The starting design is a 65-residue minibinder that lays its fourth strand along a strand of its target, a CopG family transcriptional regulator from Alkalispirochaeta. Its first helix and the following loop form a second contact patch.

Target sequence: MAAPSEQKIRYGFVGIIVENRQRLGARINQILATHADCIVGRLGLPNLEEGTLSIITLIVRASTDEMGSLSGKLGALPGVTVKTGLQSLPGATTPGGEPGAESGAESGEKP

Starting binder: EEEELAELLDEFFIDPDALKLLRERRGKNYSVFEFSKDPSTIYDAVLFYDESGEIIAYVVWTRRQ

The predicted pose of the binder on its target:
Amino acid sequence: MAAPSEQKIRYGFVGIIVENRQRLGARINQILATHADCIVGRLGLPNLEEGTLSIITLIVRASTDEMGSLSGKLGALPGVTVKTGLQSLPGATTPGGEPGAESGAESGEKP
Amino acid sequence: EEEELAELLDEFFIDPDALKLLRERRGKNYSVFEFSKDPSTIYDAVLFYDESGEIIAYVVWTRRQ
């Protein structure tokens, strides 16, 4: 069962790559404003590639459901790419012998 | 002329209608702003500029009171 992870607030990040800031900026701002309570910081480089590319990084404090809602809305915009991550659940019960607890396990995959 | 603030907020994708400017400081290649959304929520922003005045980076973060 994975229900508890929806209620836990965890720190994470959202990376946003925007290819048309002039067209998309207001809509992105609207989305971010509706999630303002979970956004604790942001950094932006708005004029990459001579103004044709903008990148925003958010630091968030959010549940899995809130992260999914935020990233889904942003990623649905054409010309916007979104990458996210949330801190793993406390792993005290998953050191490798756990009896099937419902932890939000982070799969150890590498490129 | 108007407030560089409105242009700044639009550049940061922050809703300018929800914020009230509390403090502003300017350095040679940076500006610092502090905004209030409500009594319990403060935003801080720093903008960095190149020599032509273009924004090359910005950081905004929130603190709750």

Binder Tyr58, Val60 and Thr62 pair backbone to backbone with target Gly44, Arg42 and Val40, while binder Glu11 forms a salt bridge with target Arg21. All structures and effects here come from comparing computed models of the interface, not from measurements.

## Positions 12, 16 and 58

What do F12N, P16S and Y58H do to the binder? Phe12 lies against target Arg42, Pro16 has no stable contact, and Tyr58 hydrogen-bonds to target Arg42 and covers Leu43, Gly44 and Pro46.

Predicted affinity falls, and the starting design stays. The mutant cannot be placed reliably, perhaps because two large aromatic side chains become smaller and more polar at once.

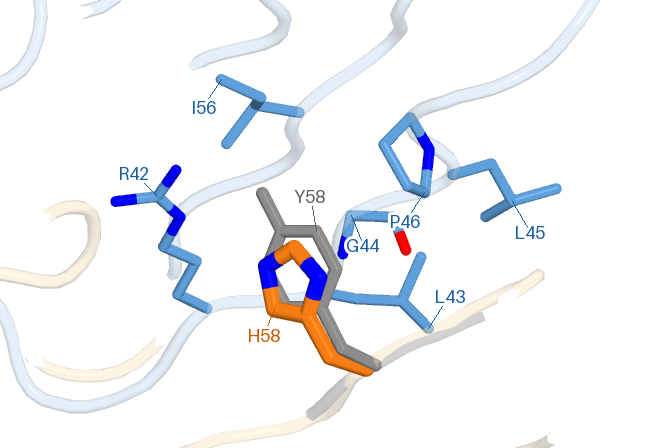
Y58H beside target Arg42 to Pro46, with the old side chain gray, the new one orange and target residues blue. In every panel, a dashed line is a polar contact in that particular model; the text follows the consensus of the predictions, so the two can differ.

## Positions 10 and 55

How do D10N and I55L fare? Asp10 makes no lasting contact, and Ile55 has a backbone hydrogen bond to target Asn47.

The modelled interaction gets stronger, and this mutant becomes the working design. Leu55 keeps the bond and also rests on target Pro46, while Asn10 stays free. Leucine branches farther from the backbone, which may help it reach the proline ring.

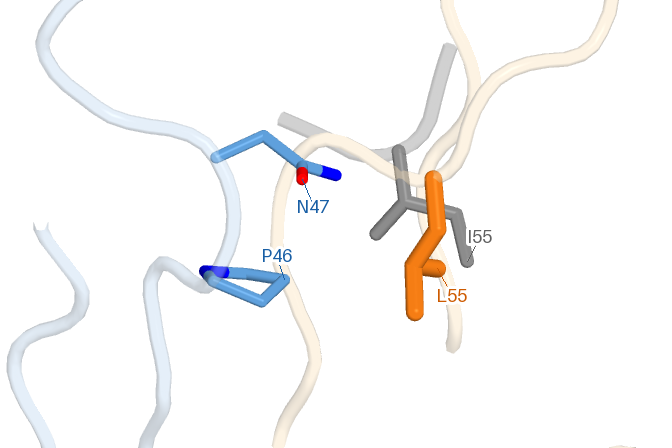
I55L beside target Pro46 and Asn47.

## Positions 12 and 61

What follows from F12V and W61I? Phe12 now packs against target Arg21 and Pro46, with backbone bonds to Asn29 and Arg42. Trp61 only grazes target Val40 and Gly41.

Predicted affinity rises, and both mutations are kept. Neither new residue touches much, but binder Phe13 gains target Arg21 and Gly25, and binder Asn10 hydrogen-bonds to target Asn29. Less bulk may let these neighbors settle in.

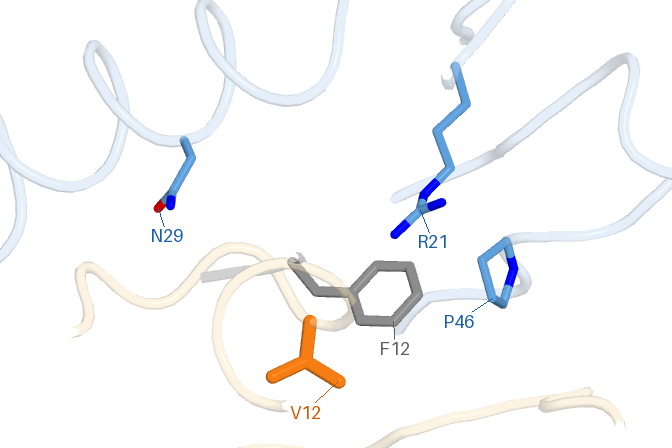
F12V with target Arg21, Asn29 and Pro46.

## Positions 26 and 62

What happens with R26I and T62I? Arg26 has no regular target partner, while Thr62 pairs with target Val40 and hydrogen-bonds to the backbone of target Ile39.

The mutant scores far below the working design and is dropped. It has no dependable pose, so contacts cannot show which mutation is responsible.

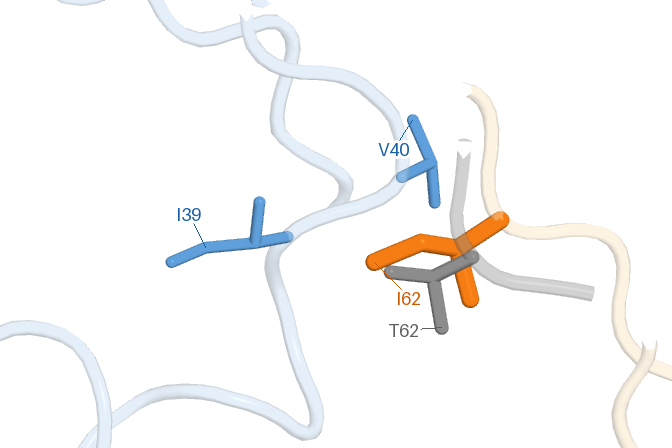
T62I beside target Ile39 and Val40.

## Positions 13, 14 and 62

What if T62I comes with F13A and I14G instead? Phe13 nestles among target Arg21, Gly25, Ile28, Asn29, Leu32 and Ile56. Binder Ile14 brushes target Asn29 and Arg42, and Thr62 holds target Ile39 and Val40.

Predicted affinity is about unchanged, and the working design stays. The binder shifts, Ala13 and Gly14 lose touch, and Ile62 packs against target Ile39 and Val40. That packing and new hydrogen bonds elsewhere may offset the missing ring.

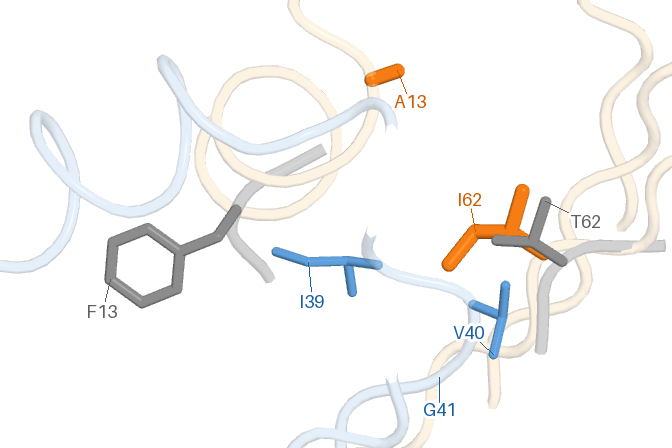
F13A and T62I with target Ile39, Val40 and Gly41, the old binder laid onto the new pose.

## Positions 13 and 16

How does the binder take F13W and P16N? Phe13 occupies the patch around target Ile28 and Leu32, and Pro16 just reaches target Asn29.

The modelled interaction gets weaker, so neither is kept. Trp13 retains the same partners, but Asn16 has none, and binder Glu11 loses its salt bridge to target Arg21. A larger ring or looser loop may displace the helix end.

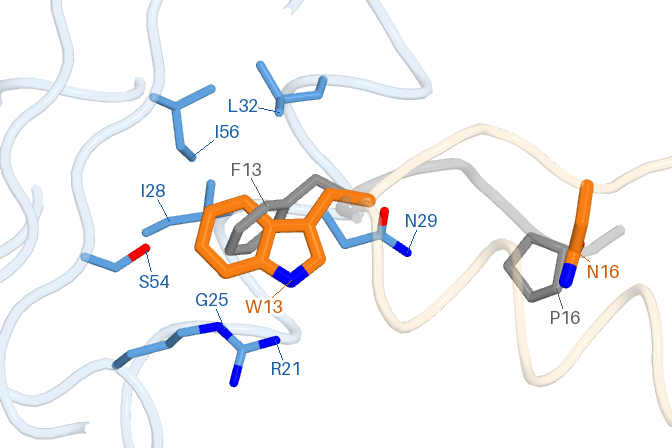
F13W and P16N near target Arg21, Ile28, Asn29 and Leu32.

## Positions 10, 13 and 37

What about N10D, F13I and K37E? Asn10 hydrogen-bonds to target Asn29, Phe13 sits in the same patch, and Lys37 has no stable contact.

This set is expected to hurt and is left behind. Asp10 only skims target Asn29, Ile13 disengages, and binder Thr62 loses its bond to target Ile39. The likely cost is several losses with nothing gained in return.

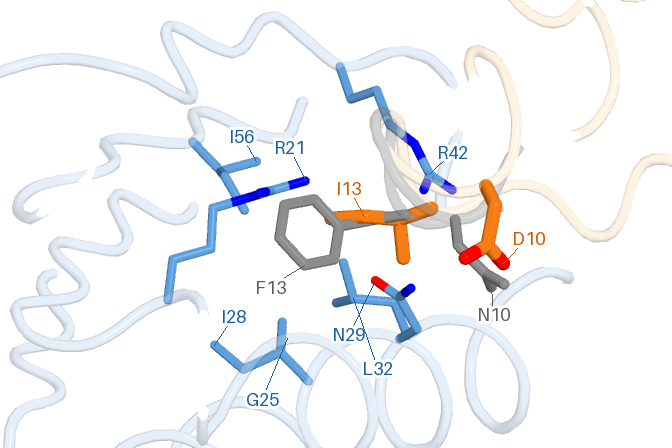
F13I and N10D near target Arg21, Asn29, Leu32 and Arg42.

## Positions 10, 14 and 59

Where do N10A, I14V and V59M lead? Asn10 bonds to target Asn29, Ile14 lightly meets target Asn29 and Arg42, and Val59 rests on target Leu43.

Predicted affinity falls, and the working design stands. Met59 still meets target Leu43 and Val14 reaches target Ala33, but alanine cannot make the side-chain hydrogen bond, and binder Phe13 loses part of its packing. Those losses may outweigh the new contact.

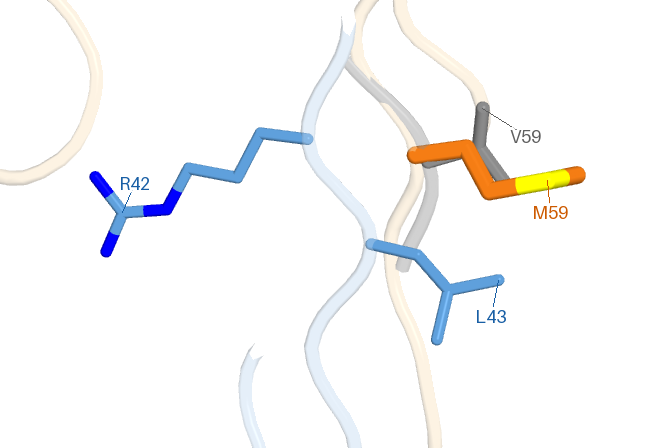
V59M beside target Arg42 and Leu43.

## Positions 55, 56 and 57

What is the effect of L55D, I56V and A57K? Leu55 lies on target Pro46 and Ala57 on target Leu45, while binder Ile56 only grazes that stretch.

The modelled interaction gets much weaker, and the mutant is discarded. No reliable pose emerges. Charged groups are costly to bury, so they plausibly suit this nonpolar surface poorly.

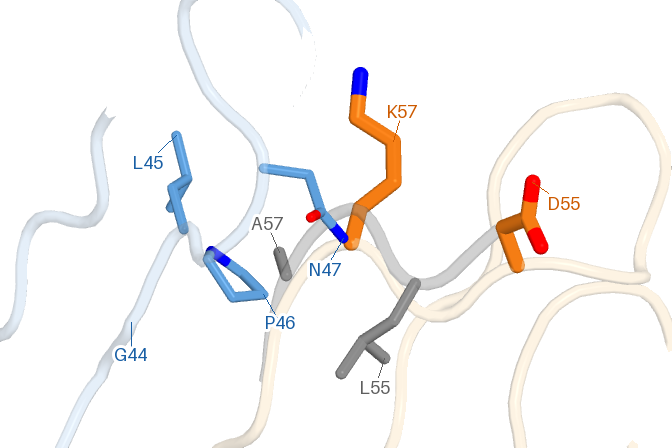
A57K and L55D near target Gly44 to Asn47, the mutant laid onto the earlier design's pose.

## Positions 12, 55 and 60

What if V12F and L55I restore two starting residues, alongside V60I? Val12 skims target Arg42, Leu55 rests on target Pro46, and Val60 pairs with and packs against target Arg42.

The mutant scores below the working design and is not kept. All three new residues make backbone bonds, but packing at 55 and 60 disappears, as does the bond from binder Asn10 to target Asn29. The reversions probably undo earlier gains.

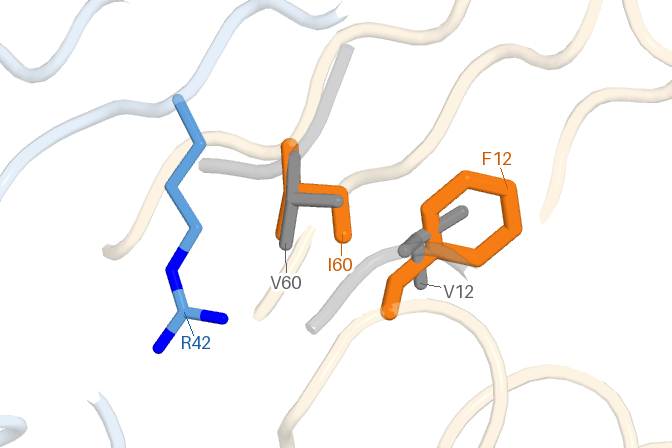
V60I and V12F beside target Arg42.

## Positions 15, 57 and 62

How do D15Y, A57L and T62P turn out? Asp15 contacts target Asn29 and Ala33, Ala57 touches target Leu45, and Thr62 bonds to target Ile39 and Val40.

Predicted affinity falls sharply, so the set is dropped. Leu57 adds target Leu43, but Tyr15 loses contact and Pro62 keeps only its packing against target Val40. Proline lacks a backbone amide hydrogen, making broken strand pairing a likely contributor.

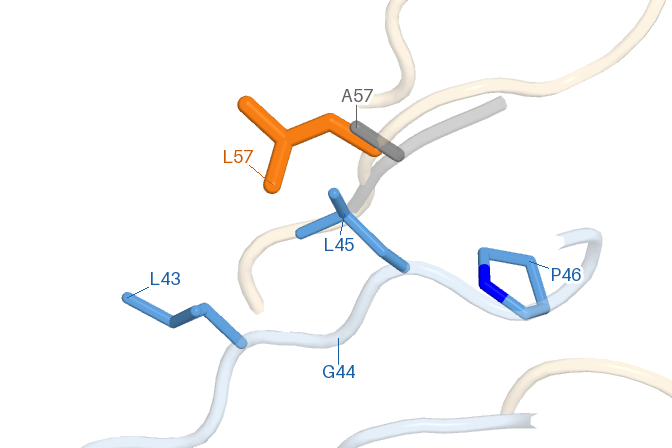
A57L beside target Leu43 to Pro46.

## Positions 13, 45 and 60

What comes of F13N, A45I and V60I? Phe13 covers the patch around target Leu32, Ala45 has no target partner, and Val60 pairs with target Arg42.

Together they are expected to help, and all are carried forward. Asn13 rests on target Ala33, Ile60 keeps the backbone pairing, and binder Tyr58 regains its hydrogen bond to target Arg42. Considerable packing is lost, however, so the contacts do not readily explain the gain.

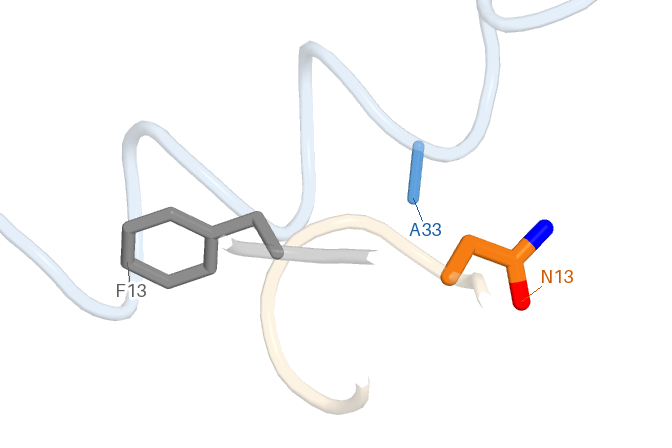
F13N beside target Ala33, the old binder laid onto the new pose.

## Positions 4, 59 and 62

What do E4K, V59I and T62I bring? Glu4 makes no lasting contact, Val59 now only brushes target Arg42 and Leu43, and Thr62 pairs with target Val40.

The modelled interaction gets stronger, giving a new working design. Lys4 stays free, Ile59 packs against target Leu43, and Ile62 covers target Ile39 and Val40 with its pairing intact. Binder Arg64 also engages target Asp37 and Ile39. Isoleucine favors strands and offers more nonpolar surface, which probably suits this hydrophobic edge.

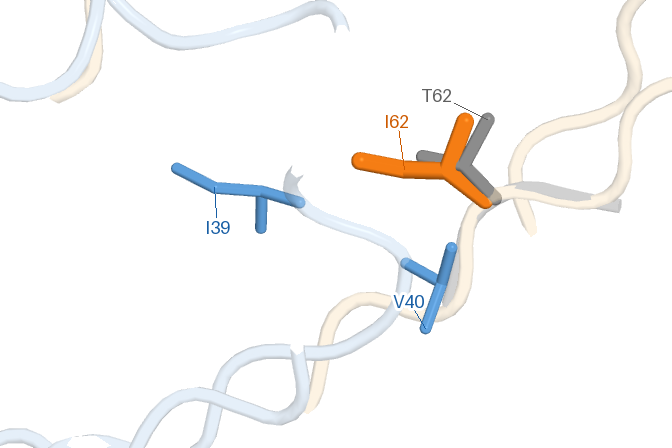
T62I with target Ile39 and Val40.

## Positions 17, 25 and 32

Do D17R, R25K and V32A matter, when none of the old residues steadily touches the target?

Predicted affinity falls, and none is kept. The new residues also lack target contacts. Binder Val12 loses its packing against target Arg42 while other packing appears, leaving the cause unclear.

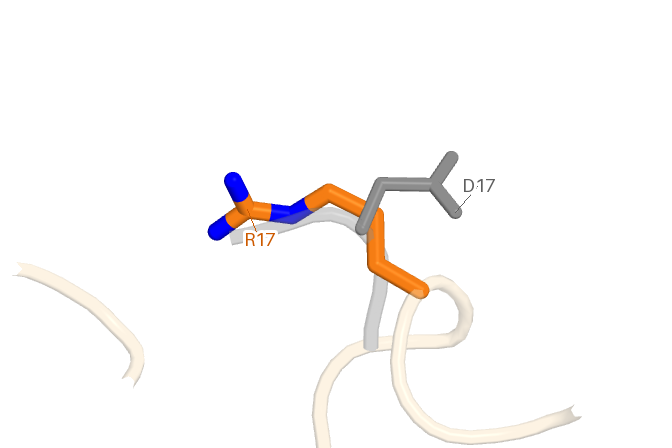
D17R, with no target residue close enough to draw.

## Positions 18, 29 and 40

And A18T, N29Y and S40N, all at binder loop positions without stable target contacts?

This mutant scores far below the working design and is set aside. The new residues remain unengaged, but binder Glu11 trades its salt bridge with target Arg21 for one with Arg42, and binder Val12 loses its packing. The loops may indirectly reposition the helix.

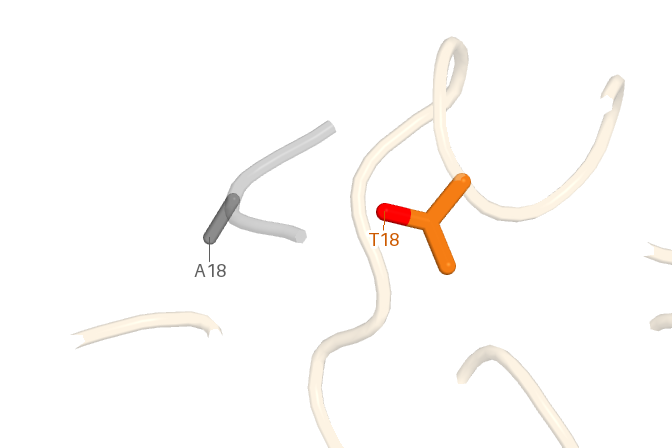
A18T, the old binder laid onto the new pose, with no target residue near enough to draw.

## Positions 26 and 31

What changes with R26I and S31A, at binder strand positions with no regular target partner?

The modelled interaction gets much weaker, and the working design stays. Neither new residue engages the target, and contacts offer no explanation. Both mutants containing R26I fare very poorly, hinting that Arg26 supports the binder's fold, though it is never changed alone.

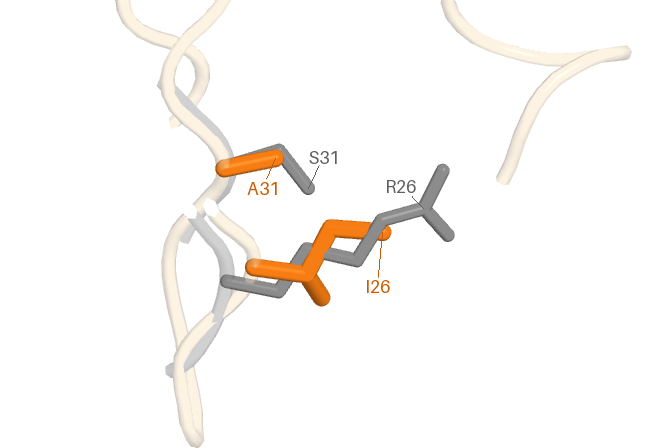
R26I and S31A, with no target residue within drawing range.

## The resulting design

The best design is the mutant that adds E4K, V59I and T62I to D10N, I55L, F12V, W61I, F13N, A45I and V60I. Its predicted affinity is far above that of the start, and its interface is modelled with confidence.

Final binder: EEEKLAELLNEVNIDPDALKLLRERRGKNYSVFEFSKDPSTIYDIVLFYDESGELIAYIIIIRRQ

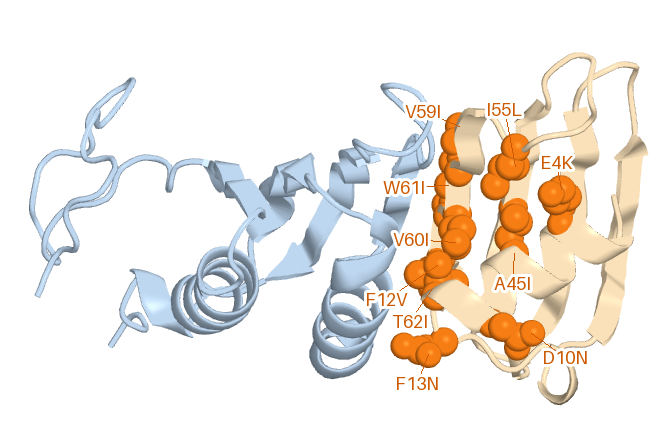
The final complex, with the target pale blue, the binder pale orange and side chains that differ from the start as orange spheres.

## What does this target want from a binder?

The predictions favor a strand whose positions 58, 60 and 62 pair with target Gly44, Arg42 and Val40. Tyrosine at 58 supplies both packing and a hydrogen bond to target Arg42. Nonpolar side chains suit the rest: alanine at 57 against target Leu45, isoleucine at 59 against target Leu43, and isoleucine at 62 against target Ile39 and Val40. Leucine appears preferable at 55, and binder Arg64 bonds to the backbone of target Ala36 and Ile39.

At the second patch, the predictions favor glutamate at 11 for target Arg21 and a compact valine at 12 against target Arg42. Position 13 need not be aromatic, since asparagine there meets target Asn29 and Ala33.

They disfavor proline at 62, charges at 55 and 57, and smaller polar residues at 12 and 58 together. Changes away from the interface, notably sets containing R26I, can also be costly. Because every mutant combines mutations, these single-position preferences remain inferences.